Designing a nanobody against a bacterial YdhG-like domain-containing protein

Target, the YdhG-like domain-containing protein: MEVNEFMQKLEHPLKAEVEALRKIIREADPKIAERVKWNAPSYYYKLDMAAFNLRQTKFVQLILIFPKGLIKDTSGLLLGDWKDRREARFANMEEVRAKAPALKKVVREWVKLVEQTC

Starting nanobody, numbered sequentially along the chain: EVQLVESGGGVVQPGRSLRLSCAASGFTFSDYEMHWVRQAPGKGLEWIGNIDYFGDTEYNPSLKSLVTISRDDSTNTLYLQMNSLRAEDTAIYYCARKDYIDVGTSRLYWGKGTLVTVSS

Backbone model:
Amino acid sequence: MEVNEFMQKLEHPLKAEVEALRKIIREADPKIAERVKWNAPSYYYKLDMAAFNLRQTKFVQLILIFPKGLIKDTSGLLLGDWKDRREARFANMEEVRAKAPALKKVVREWVKLVEQTC
Amino acid sequence: EVQLVESGGGVVQPGRSLRLSCAASGFTFSDYEMHWVRQAPGKGLEWIGNIDYFGDTEYNPSLKSLVTISRDDSTNTLYLQMNSLRAEDTAIYYCARKDYIDVGTSRLYWGKGTLVTVSS
Repeated sequence: MEVNEFMQKLEHPLKAEVEALRKIIREADPKIAERVKWNAPSYYYKLDMAAFNLRQTKFVQLILIFPKGLIKDTSGLLLGDWKDRREARFANMEEVRAKAPALKKVVREWVKLVEQTC
Repeated sequence: EVQLVESGGGVVQPGRSLRLSCAASGFTFSDYEMHWVRQAPGKGLEWIGNIDYFGDTEYNPSLKSLVTISRDDSTNTLYLQMNSLRAEDTAIYYCARKDYIDVGTSRLYWGKGTLVTVSS
């Protein structure tokens, strides 16, 4: 299923925020590709990078995956204490816009790490 | 539709070993984290362990020396090897699927379970 088709059928209270984040992620680095995986828009380059968890409806939850090591984040964007995953949360469009620079930075650093180690 | 079908249960004598299987269909098995959970008669659910989509395992510390979880992505099958079985291992054994990205929750898709009875 194409991600655009998935999004067309999606019922989520923060659908507009998901759409904005899709654009932000894709614009951060042209190497990042998009597909449907884990029943959500998911992002990869050689390895899986991120996916939305759309079961969460109080905020948009984006899960970032770090198979080649956690990335230092001084902005407070990345939350959680899992071994190889972190979450980023976006409660509304204002938060999407405010957190976009930090998200783009994390995506670019993730791509660099994967290129150095793959 | 998503299906998880456990097999290999039955009556077994104490001290013996048993391997359970869980056949998966209706989803891309290799993309998911898989769990084994059991429920003894009159007791709550006890988590046995999991195997993530990378193949890394994690176990309940109280069971770690007695069990091994494995997966075969080419046959869409999850396995539980149990050794040195005891009467207290009598339970219904469930396999379960967890979405890898559904962090911080215990949301699972459950199989129907298979009964293991350890009879002295």

All structures here are computed, not measured, and so is every verdict on whether a swap strengthens binding, weakens it or leaves it alone.

1. What do I101F and G104V do together in the binder's CDR3? They are predicted to impair binding severely relative to the reference, the best design so far, which is at first the starting nanobody. Binder Ile101 nestles among target Trp38, Ala51, Asn53 and Ile63, while Gly104 grazes target Trp82. With both enlarged, the nanobody cannot be placed reliably on the target. Crowding is plausible, but either swap could be responsible, and neither is kept.

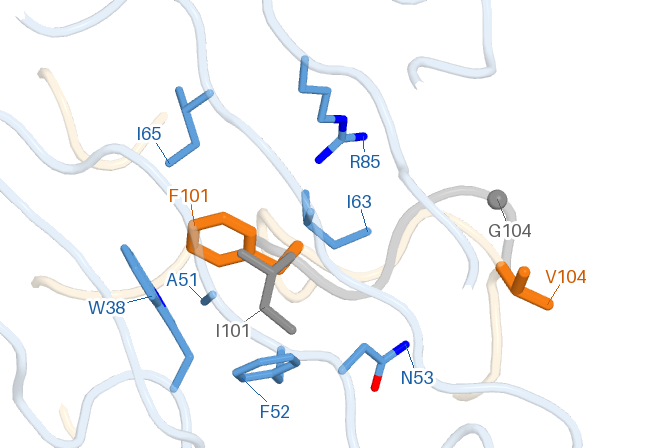
I101F and G104V, with old side chains in gray, new ones in orange and target residues, including Trp38, Ala51, Asn53 and Ile63, in blue. Only one of the repeated predictions is pictured each time, with dashes for its possible hydrogen bonds; the text goes by what most predictions agree on, which may be fewer bonds.

2. How does D31Y fare alongside I101N? The pair is computed to be highly unfavorable and is dropped. In the reference, Asp31 of CDR1 forms a salt bridge with target Lys37 and a backbone hydrogen bond to target Trp38. The new design has no dependable pose. A polar asparagine may suit the largely nonpolar surroundings of binder Ile101 poorly, though its effect is not isolated.

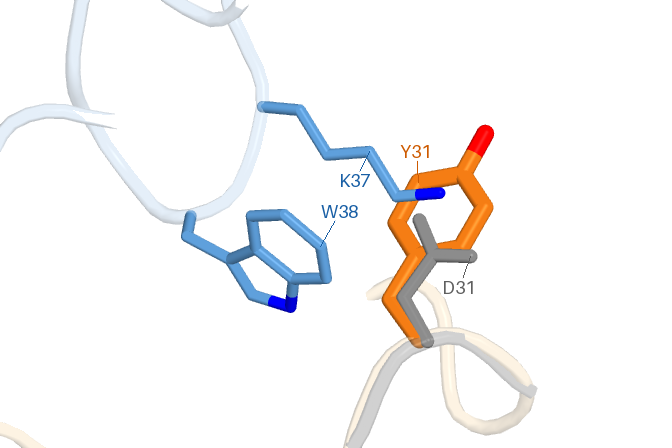
D31Y beside target Lys37 and Trp38, with the variant laid onto the earlier pose.

3. What follows from S30D in CDR1 and D56F in CDR2? Affinity is expected to fall, so the reference stands. Binder Ser30 has no stable contact, and Asp30 only brushes target Trp38. Binder Asp56 pairs with target Lys83, whereas Phe56 lies against target Ile63 and Trp82, with the nanobody sitting differently. The new nonpolar contacts may not make up for the lost salt bridge and the shift.

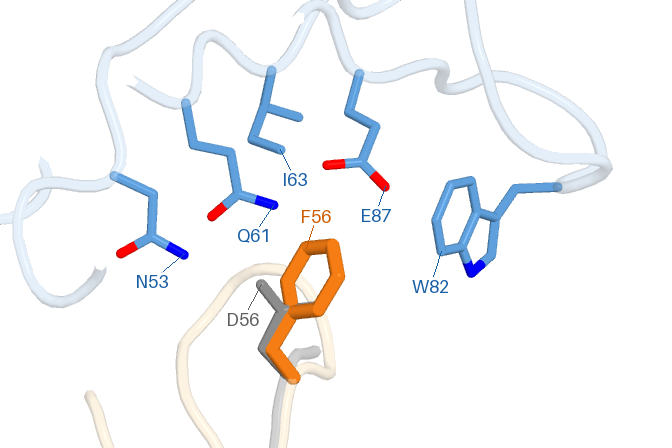
D56F near target Ile63 and Trp82, with the old binder laid onto the new pose.

4. What if D31Y comes with V103H? This design is predicted to bind far more weakly and is set aside. Binder Val103 rests on target Ile63, Trp82 and Arg85, a patch that may not welcome a larger, more polar histidine. The binder also gives up the charge that pairs with target Lys37. Without a trustworthy pose or a separate test, the blame cannot be divided.

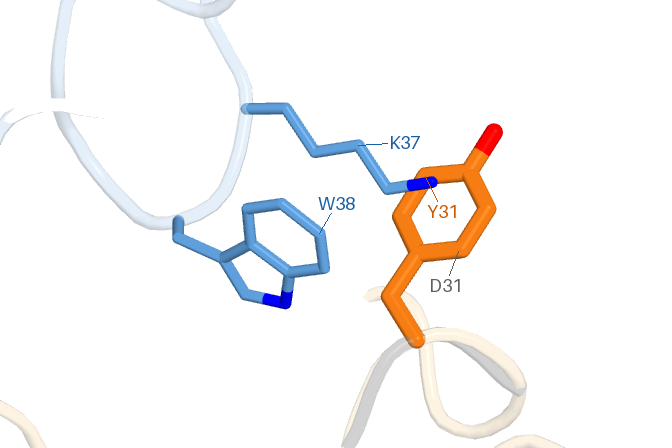
D31Y superimposed on the earlier pose, next to target Lys37 and Trp38.

5. What does Y53F do by itself? It is computed to be strongly unfavorable, and the tyrosine stays. Tyr53 of CDR2 leans on target Trp38 and hydrogen-bonds to target Asp48. Phenylalanine retains the ring, yet no convincing complex emerges. Since only the hydroxyl is removed, its bond to Asp48 probably helps hold the nanobody in place.

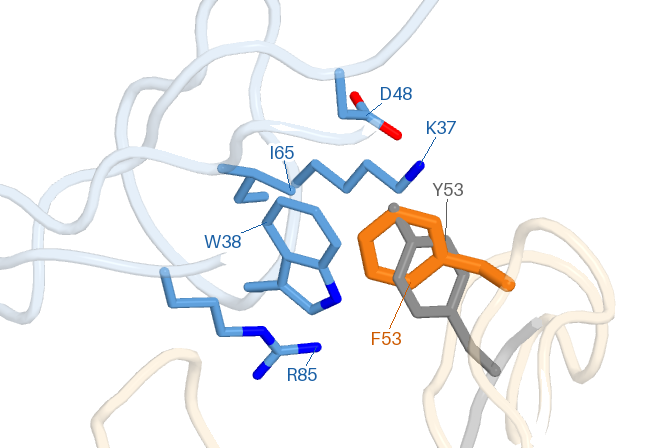
Y53F with target Lys37, Trp38 and Asp48.

6. How does the CDR3 swap Y100R compare? It is expected to reduce affinity sharply and is not kept. Binder Tyr100 packs against target Trp38, Ile65 and Arg85, hydrogen-bonds to Asp84 and makes a backbone hydrogen bond to Arg85. With arginine, the pose becomes uncertain. The likely costs are the lost aromatic ring and a positive charge brought close to target Arg85.

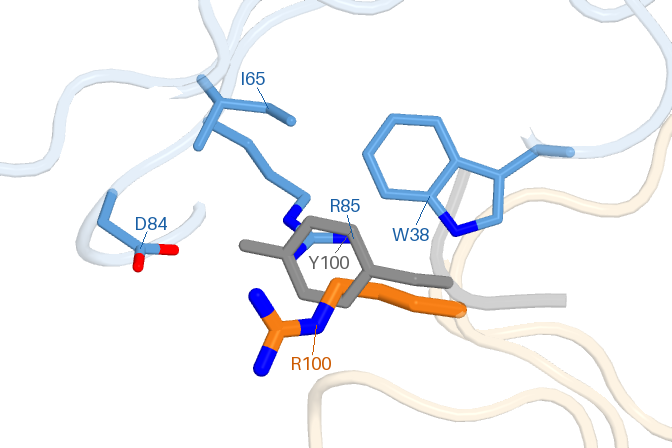
Y100R among target Trp38, Ile65, Asp84 and Arg85.

7. What comes of pairing V103I with R107V? The swaps are predicted to impair binding, leaving the reference unchanged. Binder Arg107 lies against target Arg55 despite their like charges, so valine could relieve repulsion but also lose packing. Isoleucine adds bulk where binder Val103 meets target Ile63, Trp82 and Arg85. The resulting placement is too uncertain to show which matters.

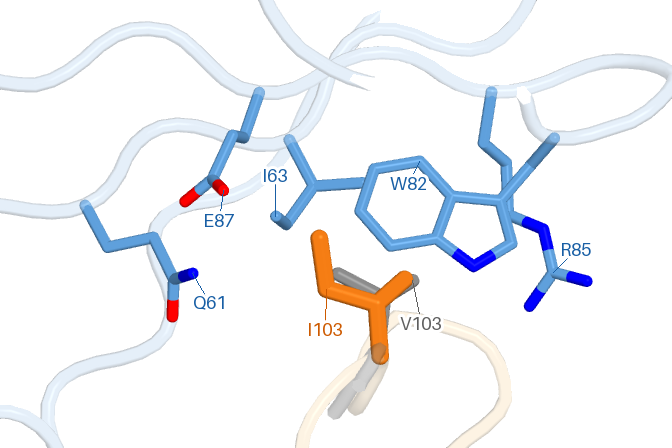
V103I near target Ile63, Trp82 and Arg85.

8. How do D102L and G104Y affect binding? They are computed to be very unfavorable, and both are discarded. Binder Asp102 hydrogen-bonds to target Asn53, which a leucine side chain cannot do. Tyrosine replaces the flexible binder Gly104 at the edge of target Trp82. The design finds no reliable pose, and either change might be the cause.

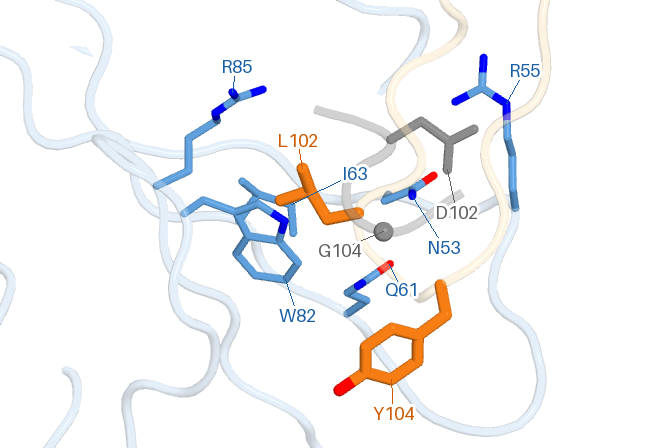
D102L and G104Y laid onto the earlier pose, with target Asn53, Arg55, Gln61 and Trp82.

9. And D102I alone? A large loss of affinity is predicted, so binder Asp102 remains. Isoleucine cannot reproduce its hydrogen bond to target Asn53, and the complex is again poorly defined. This part of the target seems to need a polar partner, which could also account for the previous design.

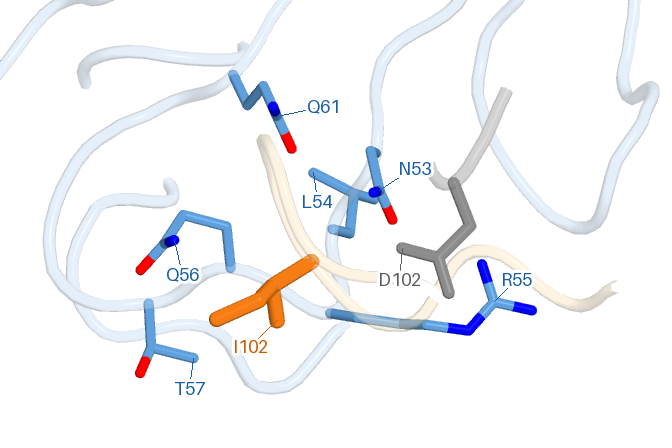
D102I on the earlier pose, near target Asn53, Arg55 and Gln56.

10. What happens when S30D joins G104N? The pair is predicted to improve binding and becomes the reference. Binder position 30 makes no lasting contact before or after. Where Gly104 only skimmed target Trp82, Asn104 hydrogen-bonds to target Gln61. Binder Asp102 also gains a salt bridge with target Arg55, and binder Arg107 no longer holds its charge close to that residue, although Val103 loses its packing against target Arg85. These CDR3 changes suggest a role for G104N, but it is not tested alone.

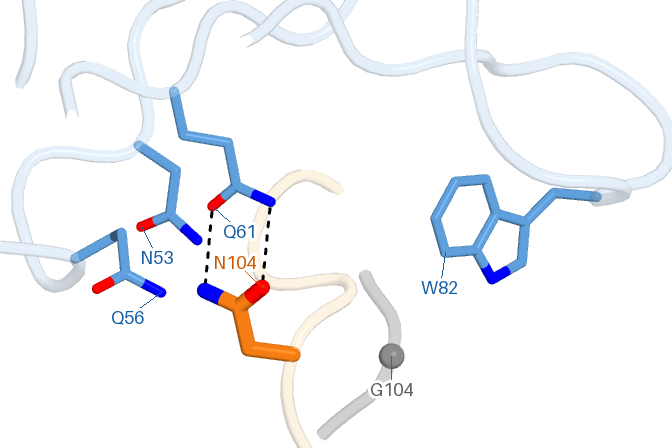
G104N with target Asn53, Gln56, Gln61 and Trp82.

11. What is the effect of T57Y with Y100D? Affinity is expected to drop steeply, and neither swap carries forward. Binder Thr57 has only a glancing contact with target Lys83, while Tyr100 is closely engaged with target Trp38, Ile65, Asp84 and Arg85. No credible pose remains. Removing the ring and putting a negative charge near target Asp84 is the likelier cause, in line with the loss of that ring in Y100R.

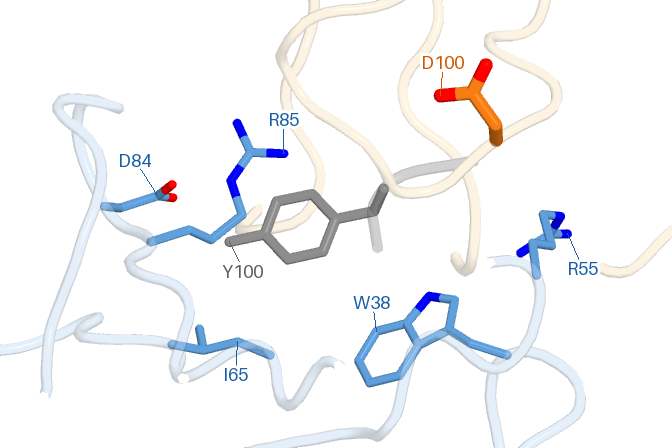
Y100D laid onto the earlier pose, among target Trp38, Ile65, Asp84 and Arg85.

12. Does E58D in CDR2 make a difference? It is computed to be roughly neutral, and the reference keeps Glu58. Neither acidic side chain makes a steady contact with the target here, so shortening it while retaining the charge probably changes little.

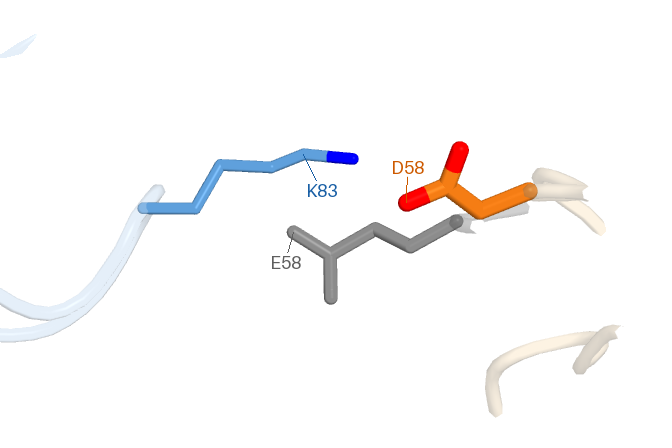
E58D and target Lys83.

13. Where do D52Y and D99H lead? They are expected to enhance affinity, and both enter the reference. Binder Asp52 sits near the like charge of target Asp84, whereas the neutral Tyr52 just reaches target Arg85. At binder position 99, histidine trades aspartate's salt bridge with target Arg55 for a hydrogen bond to it and packing against both Arg55 and Trp38. Elsewhere, binder Glu58 gains a salt bridge with target Lys83, and binder Asp31 stops packing against target Lys37. Reduced repulsion and added packing may both help, but their shares are unknown.

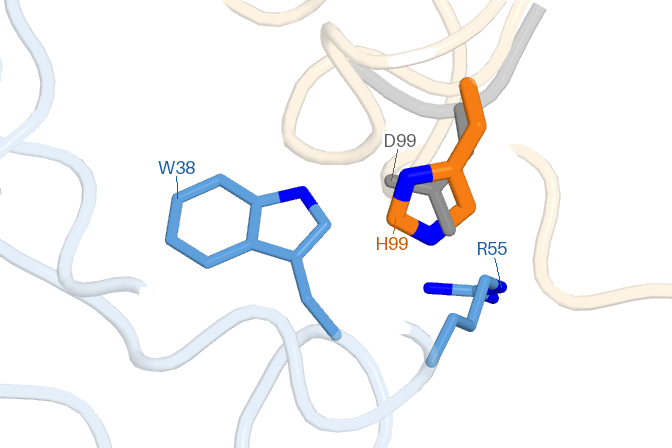
D99H beside target Trp38 and Arg55.

14. What does N104Y change? Predicted binding stays about level, so Asn104 is retained. Its hydrogen bond to target Gln61 gives way to tyrosine packing against target Trp82 and Glu87, with a hydrogen bond to Glu87. The exchange appears even. There is room for a ring in this design, which suggests that D102L was the main problem in design 8.

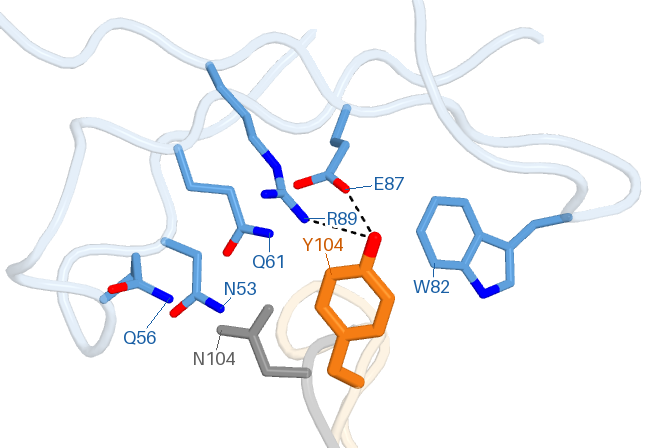
N104Y near target Gln61, Trp82 and Glu87.

15. How do I101V and D102N fare together? They are predicted to impair binding greatly and are rejected. Valine shortens the binder side chain that fits among target Trp38, Ala51, Asn53 and Ile63. Asparagine could still hydrogen-bond to target Asn53 but lacks the charge for a salt bridge with target Arg55. The design has no well-defined pose, suggesting that exact size at binder position 101, charge at 102, or both are important.

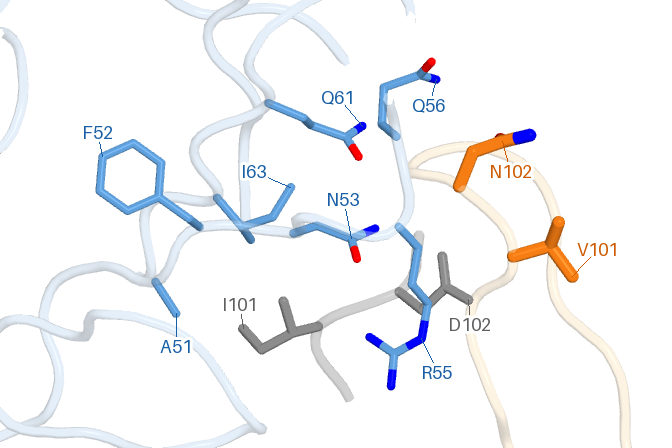
I101V and D102N overlaid on the earlier pose, with target Ala51, Asn53, Arg55 and Ile63.

16. What does D31Y do on its own? It is computed to be favorable and joins the reference. By now, binder Asp31 touches target Trp38 and makes a backbone hydrogen bond to it, but has no salt bridge with target Lys37. Tyr31 preserves those contacts, adds packing against Lys37 and forms a further hydrogen bond to the Trp38 backbone. This points to I101N and V103H as the trouble in designs 2 and 4, although there Asp31 still had a salt bridge to lose.

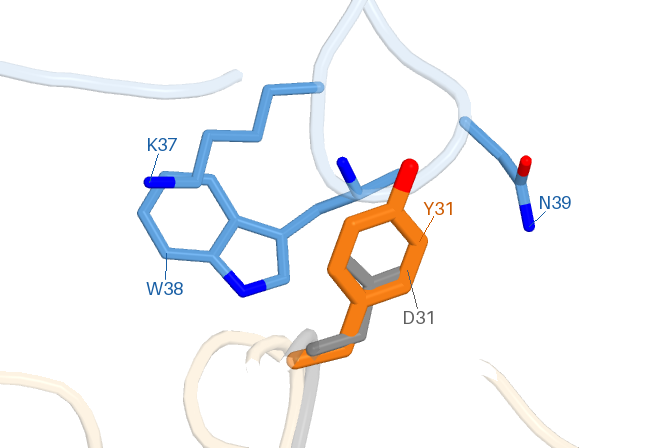
D31Y with target Lys37, Trp38 and Asn39.

17. What results from combining Y53F and Y100I? The pair is expected to reduce affinity drastically, and the reference holds. Binder Tyr53 and Tyr100 both contact target Trp38, and they hydrogen-bond to target Asp48 and Asp84, respectively. The swaps remove both hydroxyls and the ring at position 100, leaving no reliable placement. Y53F was already damaging alone, so the separate cost of Y100I is unknown.

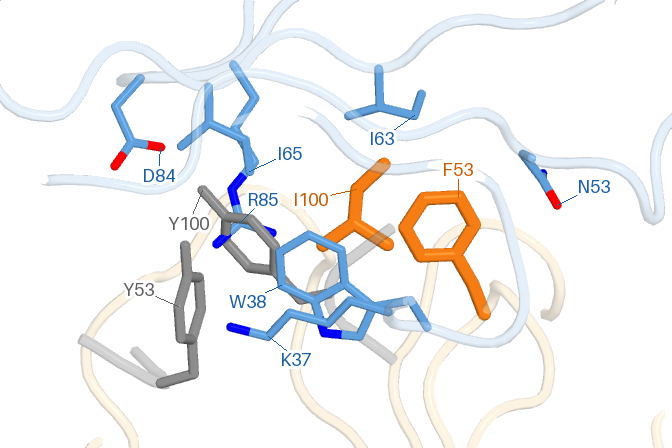
Y100I and Y53F with target Trp38, Ile65, Asp84 and Arg85.

The best overall is design 16, which carries S30D, D31Y, D52Y, D99H and G104N. It is predicted to bind far better than the starting nanobody, and its interface is modelled with confidence.

Final nanobody: EVQLVESGGGVVQPGRSLRLSCAASGFTFDYYEMHWVRQAPGKGLEWIGNIYYFGDTEYNPSLKSLVTISRDDSTNTLYLQMNSLRAEDTAIYYCARKHYIDVNTSRLYWGKGTLVTVSS

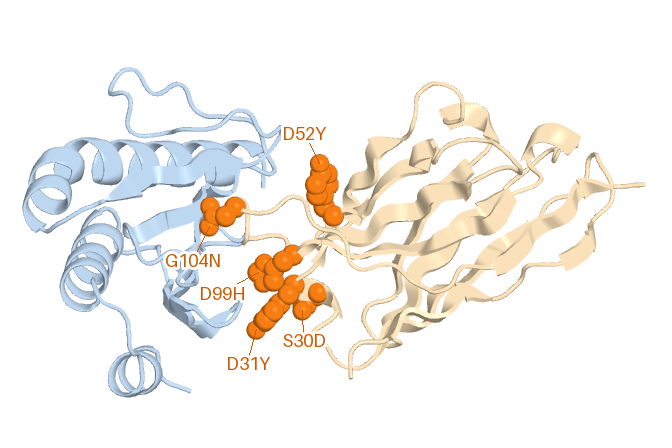
The whole final complex, with the target in pale blue, the binder in pale orange and the side chains that differ from the start as orange spheres.

The predictions favor a binder that surrounds target Trp38 with Tyr31, Tyr53, His99, Tyr100 and Ile101. Tyrosine is preferred at binder positions 53 and 100, where it combines packing with hydrogen bonds to target Asp48 and Asp84, and at 31, where it also reaches target Lys37. Binder Ile101 and Val103 supply compact nonpolar side chains against target Ile63. Every design that alters either fares worse, though always with another swap present.

Around this core, the predictions favor complementary polar groups: binder Asp102 with target Asn53 and Arg55, binder Glu33 with target Arg85, and binder Glu58 with target Lys83. Binder position 104 accepts asparagine or tyrosine, each with its own hydrogen-bond partner, and a neutral residue at 52 may avoid repulsion from target Asp84. The binder changes to avoid are removing the hydroxyl at 53, putting a charged side chain at 100 and making 102 nonpolar. More tentatively, the predictions also favor keeping Asp56 and leaving the size and polarity of positions 101 and 103 alone.